Nanobody mutations at the surface of a HicB-like antitoxin

The target is a HicB-like antitoxin domain-containing protein from Stomatobaculum: MSRYAYPTIFTPEAEGGYSVHFPDLQSCYTCGDTLTDAIYMAEDVLAFTLFGFEQENTTPPVPSEHLTAPAGSFVNWILGNTIWYRKREECRKRKEAKENAQKS

The starting binder is a nanobody (VHH): QVQLQESGGGLVQPGGSLRLSCAASGFTIMYRLMYWVRQAPEKGLEWVSTIEGYGGNTYYKDSVKGRFTVSRDNAKNTLYLQMNSLKPEDAAQYYCATSKYDGTRWREYRGQGTQVTVSS

Predicted complex (target, then binder):
Amino acid sequence: MSRYAYPTIFTPEAEGGYSVHFPDLQSCYTCGDTLTDAIYMAEDVLAFTLFGFEQENTTPPVPSEHLTAPAGSFVNWILGNTIWYRKREECRKRKEAKENAQKS
Amino acid sequence: QVQLQESGGGLVQPGGSLRLSCAASGFTIMYRLMYWVRQAPEKGLEWVSTIEGYGGNTYYKDSVKGRFTVSRDNAKNTLYLQMNSLKPEDAAQYYCATSKYDGTRWREYRGQGTQVTVSS
């Protein structure tokens, strides 16, 4: 399966925009100048993170289904799809294999 | 073992520039989120910037956008932070970092850091 959903904490910034973190995925920090940009960037960082788990054949943490945000912040569920990172890696591996075969 | 070693810190005047480097060993940075955090005296760790693999997206704390550029060289397994237009508020110990989940808990890996000092 290439699609995953995880909750995030969105925090409005005083100067505008949003900071975003995933309580279940350490170091998934992102932000956006608008709500739309923050959601878009959160979707991409989630996709790359879960692609990393796929590449290492490791099980990611279970998403927290009942997350409560601190005052001034809100929860937003983000859908990540690893398909594009999978395709990029497949292409990279094919190019690398062709180069190695030409060297032998 | 996962190891990270930062370098490139120093003393610079306001408006100056520095380029930090982070050499990684024991893992390949291509598949991982790599990030810079910093810690000023008597303050907690502050996230600065994140970079994805494959020349993917970069993310910056608002206060450094347009001044800092994170980058990487996958062949050298090395992460960089170009810091321009430095301000006194940027003075801190800078760490590169990554996190790994082992199936039950997250572990963060950081080097010893490199000091950036900005003085008038």

The site combines a helical face, including target Met41, Val45, Phe48, Phe51 and the acidic Asp44 and Glu56, with a strand and loops around target Ser27 and Pro61. The nanobody meets it with its binding loops, CDR1, CDR2 and CDR3. Numbering is sequential along each chain and follows no antibody scheme. Residues belong to the binder unless marked as the target's.

Every structure and outcome here is a computed prediction, with no laboratory measurement behind it. Each mutant is made from and compared with the incumbent, the best design so far.

1. What does Y35H/G53W do in CDR1 and CDR2? Result: Predicted affinity falls sharply. Tyr35 hydrogen-bonds to target Ser27, and Gly53 grazes target Phe48. Histidine may not reach as far as tyrosine, and tryptophan may crowd the helix, but the mutant cannot be placed reliably enough to tell.

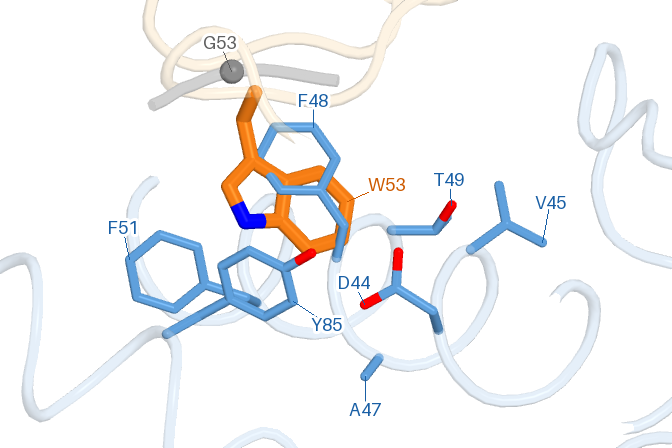
G53W is overlaid on the incumbent's pose near target Val45, Phe48 and Phe51, with the old residue gray, the new one orange and the target blue. Throughout, dashed lines are the polar contacts of just the one model drawn; the text counts only contacts that most of the models share.

2. How does M30F/Y59D fare? Result: There is a large fall in predicted affinity, and the binding pose becomes uncertain. In the incumbent, Met30 rests against target Arg92, while Tyr59 covers target Thr30, Met41 and Val45. A short, charged aspartate probably suits that mostly nonpolar patch poorly, though Phe30 may contribute.

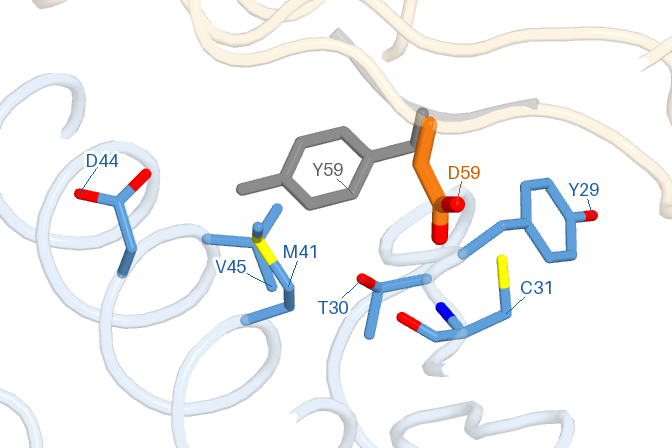
Y59D is overlaid on the incumbent's pose beside target Thr30, Met41, Asp44 and Val45.

3. What follows from T50M/G53I in CDR2? Result: Predicted affinity falls steeply, with no dependable pose. Thr50 has no stable contact to lose. This is another mutant with bulk in place of Gly53, which suggests limited room beside target Phe48 without ruling out harm from Met50.

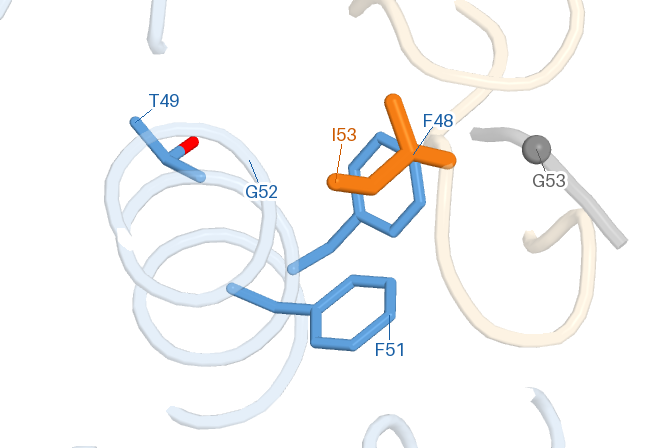
G53I is overlaid on the incumbent's pose near target Phe48 and Phe51.

4. How does L33V/Y54N compare? Result: Predicted affinity falls a long way. Leu33 lies against target Val45 and Phe48. Tyr54 contacts target Phe48 and Phe51 and hydrogen-bonds to target Glu89. Both replacements are smaller and may leave the helix less well covered, although no trustworthy complex emerges.

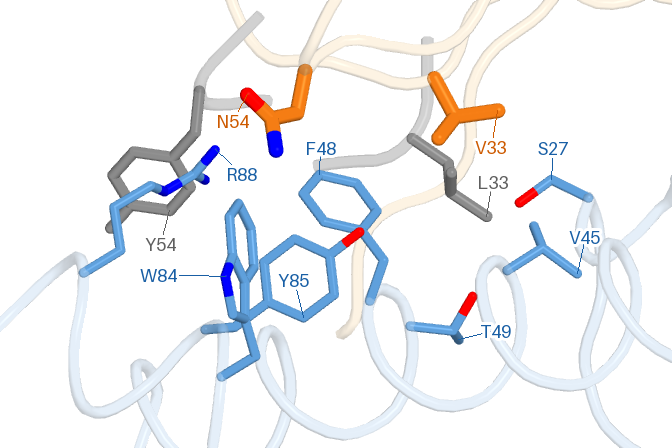
L33V/Y54N is shown with target Ser27, Val45, Phe48 and Tyr85.

5. What happens with Y54H/S99H? Result: The fall in predicted affinity is large, and the mutant's placement is unresolved. Histidine offers a smaller, more polar ring than Tyr54. In CDR3 it is bulkier than Ser99, whose hydroxyl-bearing side chain sits by target Gln26 and Ser27, so it may disturb that residue's hydrogen bonds to them.

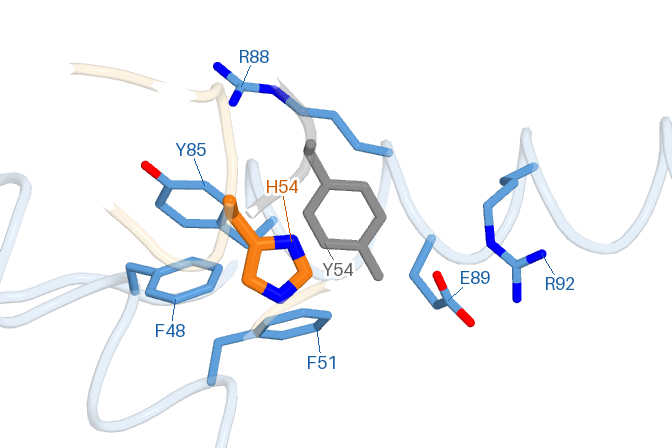
Y54H is overlaid on the incumbent's pose among target Phe48, Phe51 and Glu89.

6. What is the effect of L33D/E108D? Result: Predicted affinity rises sharply, and this mutant replaces the starting design as incumbent. Where Leu33 lay on the helix, Asp33 sits against target Ser27 and Tyr29, with a backbone hydrogen bond to the serine and a hydrogen bond to the tyrosine. Glu108 only brushed target Gln26 and Ser27, and Asp108 has no lasting contact. Position 33 is therefore the likelier cause, though it is not tested alone. The pose also shifts. Thr28 gains a backbone hydrogen bond to target Glu56, Tyr31 leaves target Glu89 for target Phe48 and Gly52, and Met30 leaves target Arg92.

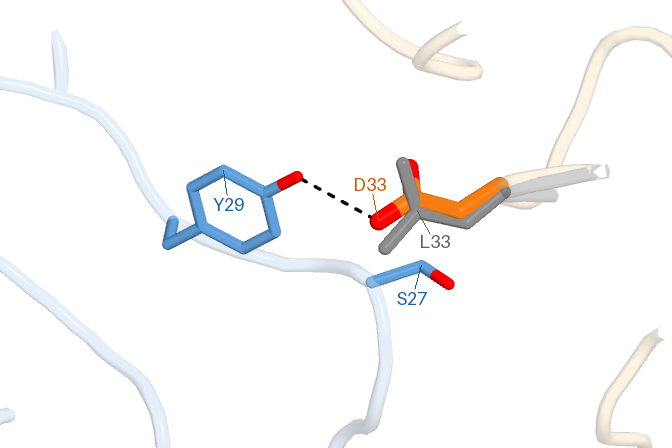
L33D is shown beside target Ser27 and Tyr29, with the earlier binder laid onto the mutant's pose.

7. What does G53L/W106T do? Result: Predicted affinity falls heavily, and no convincing pose is found. Trp106 lies across target Leu25, Gln26, Phe53 and Pro61 and hydrogen-bonds to the backbone of target Asp24. Threonine is probably too small to span this surface, while leucine again adds bulk at position 53.

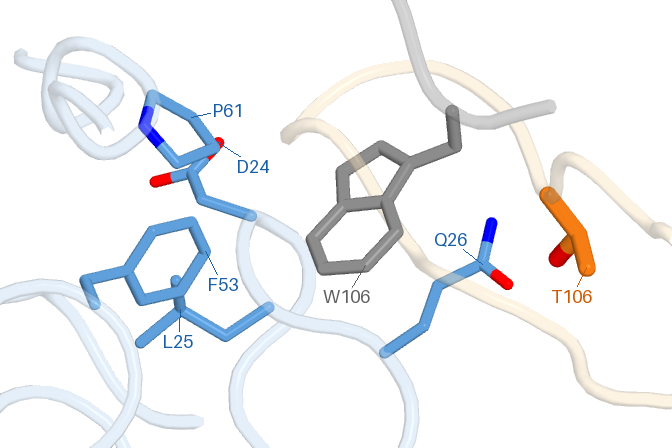
W106T is overlaid on the incumbent's pose with target Asp24, Leu25, Gln26, Phe53 and Pro61.

8. How does Y31L/D33S fare in CDR1? Result: Predicted affinity falls far below the incumbent's. Leu31 keeps the tyrosine's contacts with target Phe48, Phe51, Gly52 and Gln55. Ser33, however, scarcely reaches target Ser27 and loses target Tyr29, and hydrogen bonds from Ser99 and Trp106 disappear. The contacts point toward serine being too short.

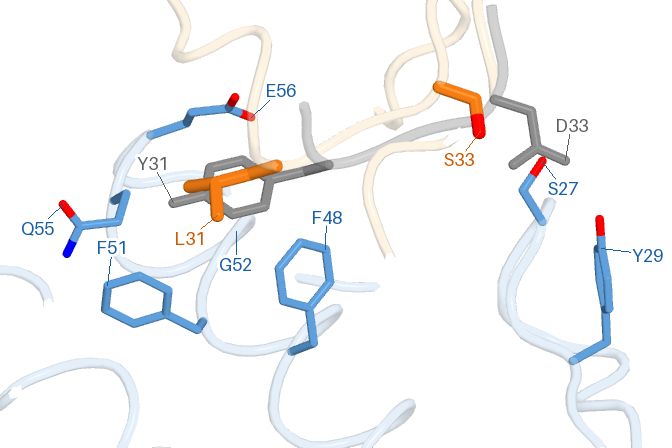
Y31L/D33S is shown with target Ser27, Tyr29, Phe48 and Phe51.

9. What follows from F27R/Y101M? Result: A large fall in predicted affinity comes with an uncertain pose. Phe27 only skims target Glu56, whereas Tyr101 nestles against target Phe53, Pro60 and Pro61. Aromatic rings pack well on proline, and flexible methionine may be a poor substitute. Arg27 could also unsettle CDR1.

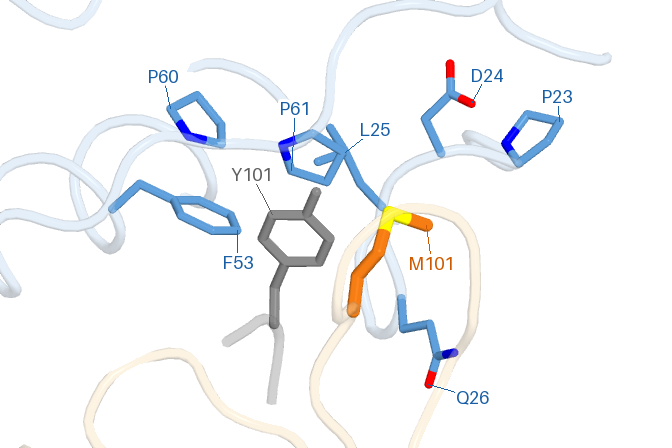
Y101M is overlaid on the incumbent's pose beside target Phe53, Pro60 and Pro61.

10. How does R32L/E52Y compare? Result: Predicted affinity falls sharply. Arg32 forms a salt bridge with target Glu56, and in the incumbent's pose Glu52 hydrogen-bonds to target Tyr29. Neither uncharged replacement keeps a steady contact, and Asp33 also loses target Tyr29. Either missing polar interaction could contribute.

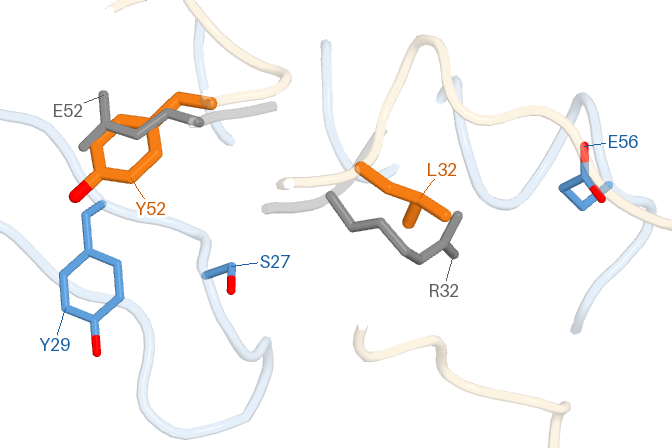
R32L/E52Y is shown with target Ser27, Tyr29 and Glu56.

11. What happens with T28P/R32H? Result: Predicted affinity falls by a wide margin. Pro28 touches target Glu56 but loses the backbone hydrogen bond, consistent with proline's missing amide hydrogen. His32 hydrogen-bonds to that glutamate in place of the salt bridge. Lys100 picks up a salt bridge to it, apparently without compensating, and Trp106 loses target Asp24 and Phe53.

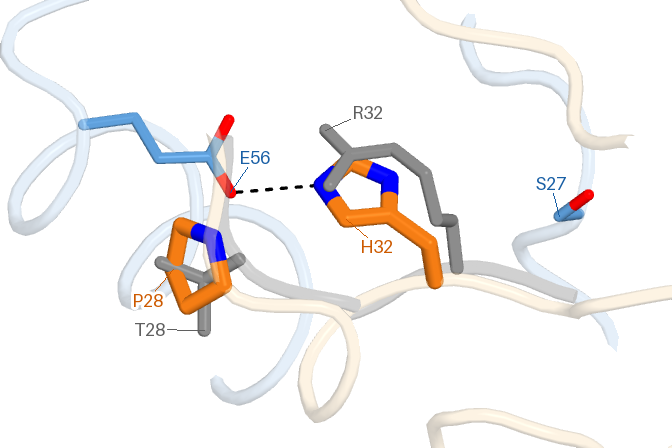
T28P/R32H is shown with target Ser27 and Glu56.

12. What is the effect of R32Y/Y54L? Result: There is a steep fall in predicted affinity. Tyr32 rests on target Glu56 but cannot pair with its charge. The incumbent's Tyr54 covers target Met41, Asp44, Val45 and Phe48 and hydrogen-bonds to the aspartate. Leu54, shorter and without a hydroxyl, retains only target Val45 and Phe48. Both losses plausibly matter.

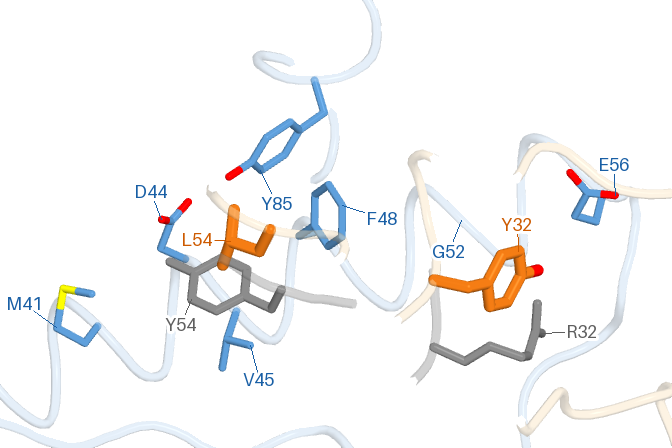
R32Y/Y54L is shown with target Met41, Asp44, Val45, Phe48 and Glu56.

13. What does M30R/D33N do? Result: Predicted affinity holds about level, and the incumbent stays. Arg30, like methionine, only grazes target Phe48. Asn33 preserves the hydrogen bonds to target Ser27 and Tyr29, though it no longer packs against the tyrosine. Shape and hydrogen bonding seem to matter more than charge at position 33.

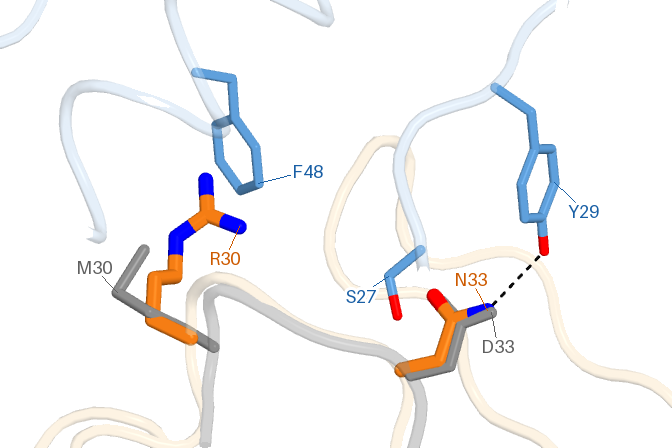
M30R/D33N is shown with target Ser27, Tyr29 and Phe48.

14. How does Y31L/W106Y fare? Result: Predicted affinity is essentially unchanged, so neither mutation is kept. Leu31 stays on target Phe48 and Gly52, exchanging target Phe51 and Gln55 for target Glu56. Tyr106 loses target Phe53 but still covers target Leu25, Gln26 and Pro61, and its hydrogen bond goes to the backbone of target Gln26 instead of target Asp24. Another polar aromatic can apparently do much of tryptophan's job.

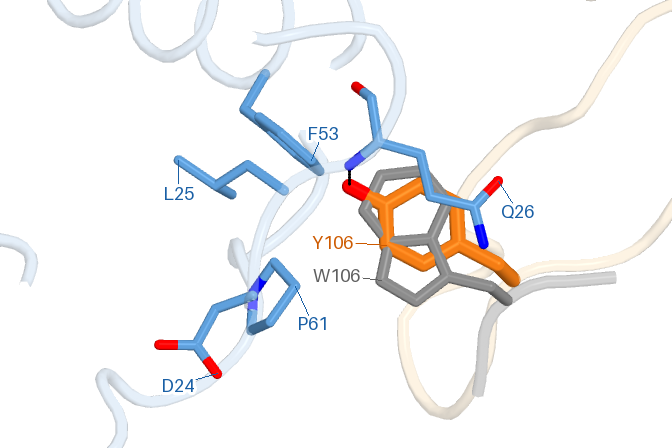
W106Y is shown with target Asp24, Leu25, Gln26, Phe53 and Pro61.

15. What follows from R32H/W106L? Result: Predicted affinity falls greatly. His32 again trades the salt bridge to target Glu56 for a hydrogen bond, with Lys100 taking over the charge pairing. Leu106, lacking a broad ring, touches only target Gln26. Asp33 also loosens from target Ser27 and Tyr29, so the damage appears spread across CDR1 and CDR3.

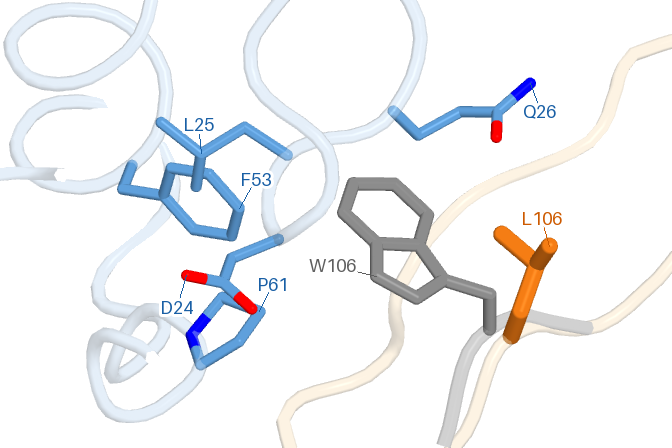
W106L is shown with target Asp24, Leu25, Gln26, Phe53 and Pro61.

16. How does T28L/Y31F compare? Result: Predicted affinity rises, making this mutant the incumbent. Leu28 keeps the backbone hydrogen bond to target Glu56 and adds packing against it. Phe31 covers target Phe48, Phe51, Gly52 and Gln55 just as tyrosine did, so the hydroxyl looks dispensable. The gain could come from the added packing, the less polar ring or both.

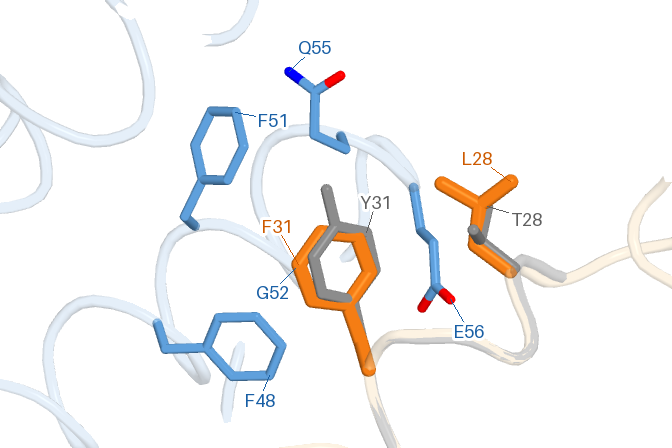
T28L/Y31F is shown with target Phe48, Phe51, Gly52, Gln55 and Glu56.

17. What happens with F31L/D33M? Result: The fall in predicted affinity is large. Leu31 keeps the same helical neighbours, while Met33 touches target Ser27 and Tyr29 without hydrogen-bonding to either. Leu28's packing and Trp106's hydrogen bond also go. Since mutant 14 tolerates Leu31, the lost polar contacts at position 33 are the likelier explanation.

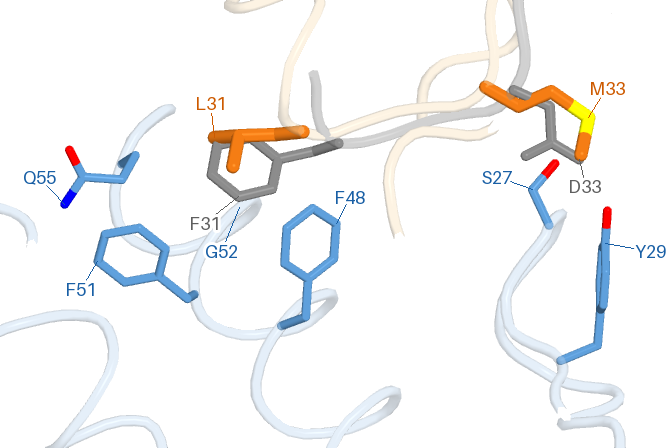
F31L/D33M is shown with target Ser27, Tyr29, Phe48 and Phe51.

18. What is the effect of L28T/G55R? Result: Predicted affinity barely moves, and the incumbent stands. Thr28 gives up packing against target Glu56 but keeps the backbone hydrogen bond. Arg55 reaches target Met41, where glycine had no stable contact, and Met30 settles onto target Phe48. Either leucine's packing matters little or the new contacts offset its loss.

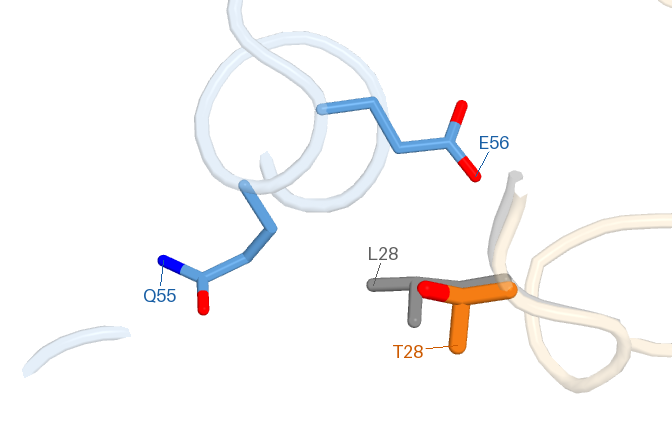
L28T is shown with target Gln55 and Glu56.

The best design overall is mutant 16, which carries T28L/Y31F/L33D/E108D. Its interface is confidently modelled, and its predicted affinity is far above that of the start.

Its sequence is: QVQLQESGGGLVQPGGSLRLSCAASGFLIMFRDMYWVRQAPEKGLEWVSTIEGYGGNTYYKDSVKGRFTVSRDNAKNTLYLQMNSLKPEDAAQYYCATSKYDGTRWRDYRGQGTQVTVSS

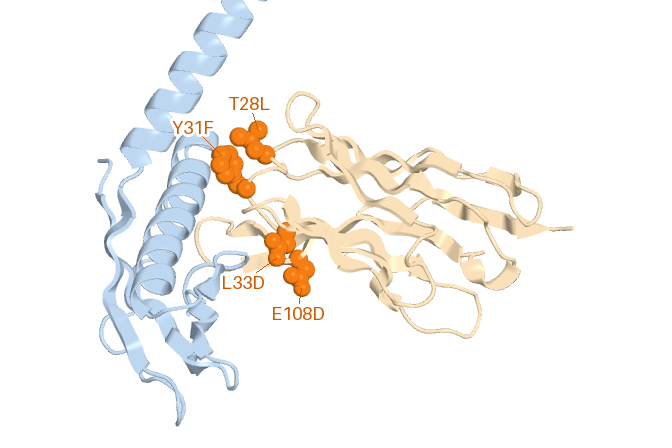
The whole final complex shows the target in pale blue and the binder in pale orange, with side chains that differ from the start as orange spheres.

What this target wants from a binder has to be inferred from paired mutations. In CDR1, the predictions favor aspartate or asparagine at position 33, hydrogen-bonded to target Ser27 and Tyr29, and arginine at 32, paired with target Glu56. They also favor a backbone at 28 that can bond to that glutamate, as with leucine or threonine, and a hydrophobic side chain at 31 on the helix, phenylalanine in the best design.

In CDR2, they favor keeping Glu52 against target Tyr29, and Tyr54 across the helix with its hydrogen bond to target Asp44. In CDR3, they favor a small, polar Ser99 by target Gln26, the Tyr101 ring on target Pro60 and Pro61, and tryptophan or tyrosine at 106. Positions 30 and 55 appear more forgiving, each accepting arginine.

The predictions disfavor mutants with serine or a nonpolar residue at 33, bulk at 53, proline at 28, aspartate at 59, a replacement for Arg32 or Tyr54, or no aromatic ring at 101 or 106.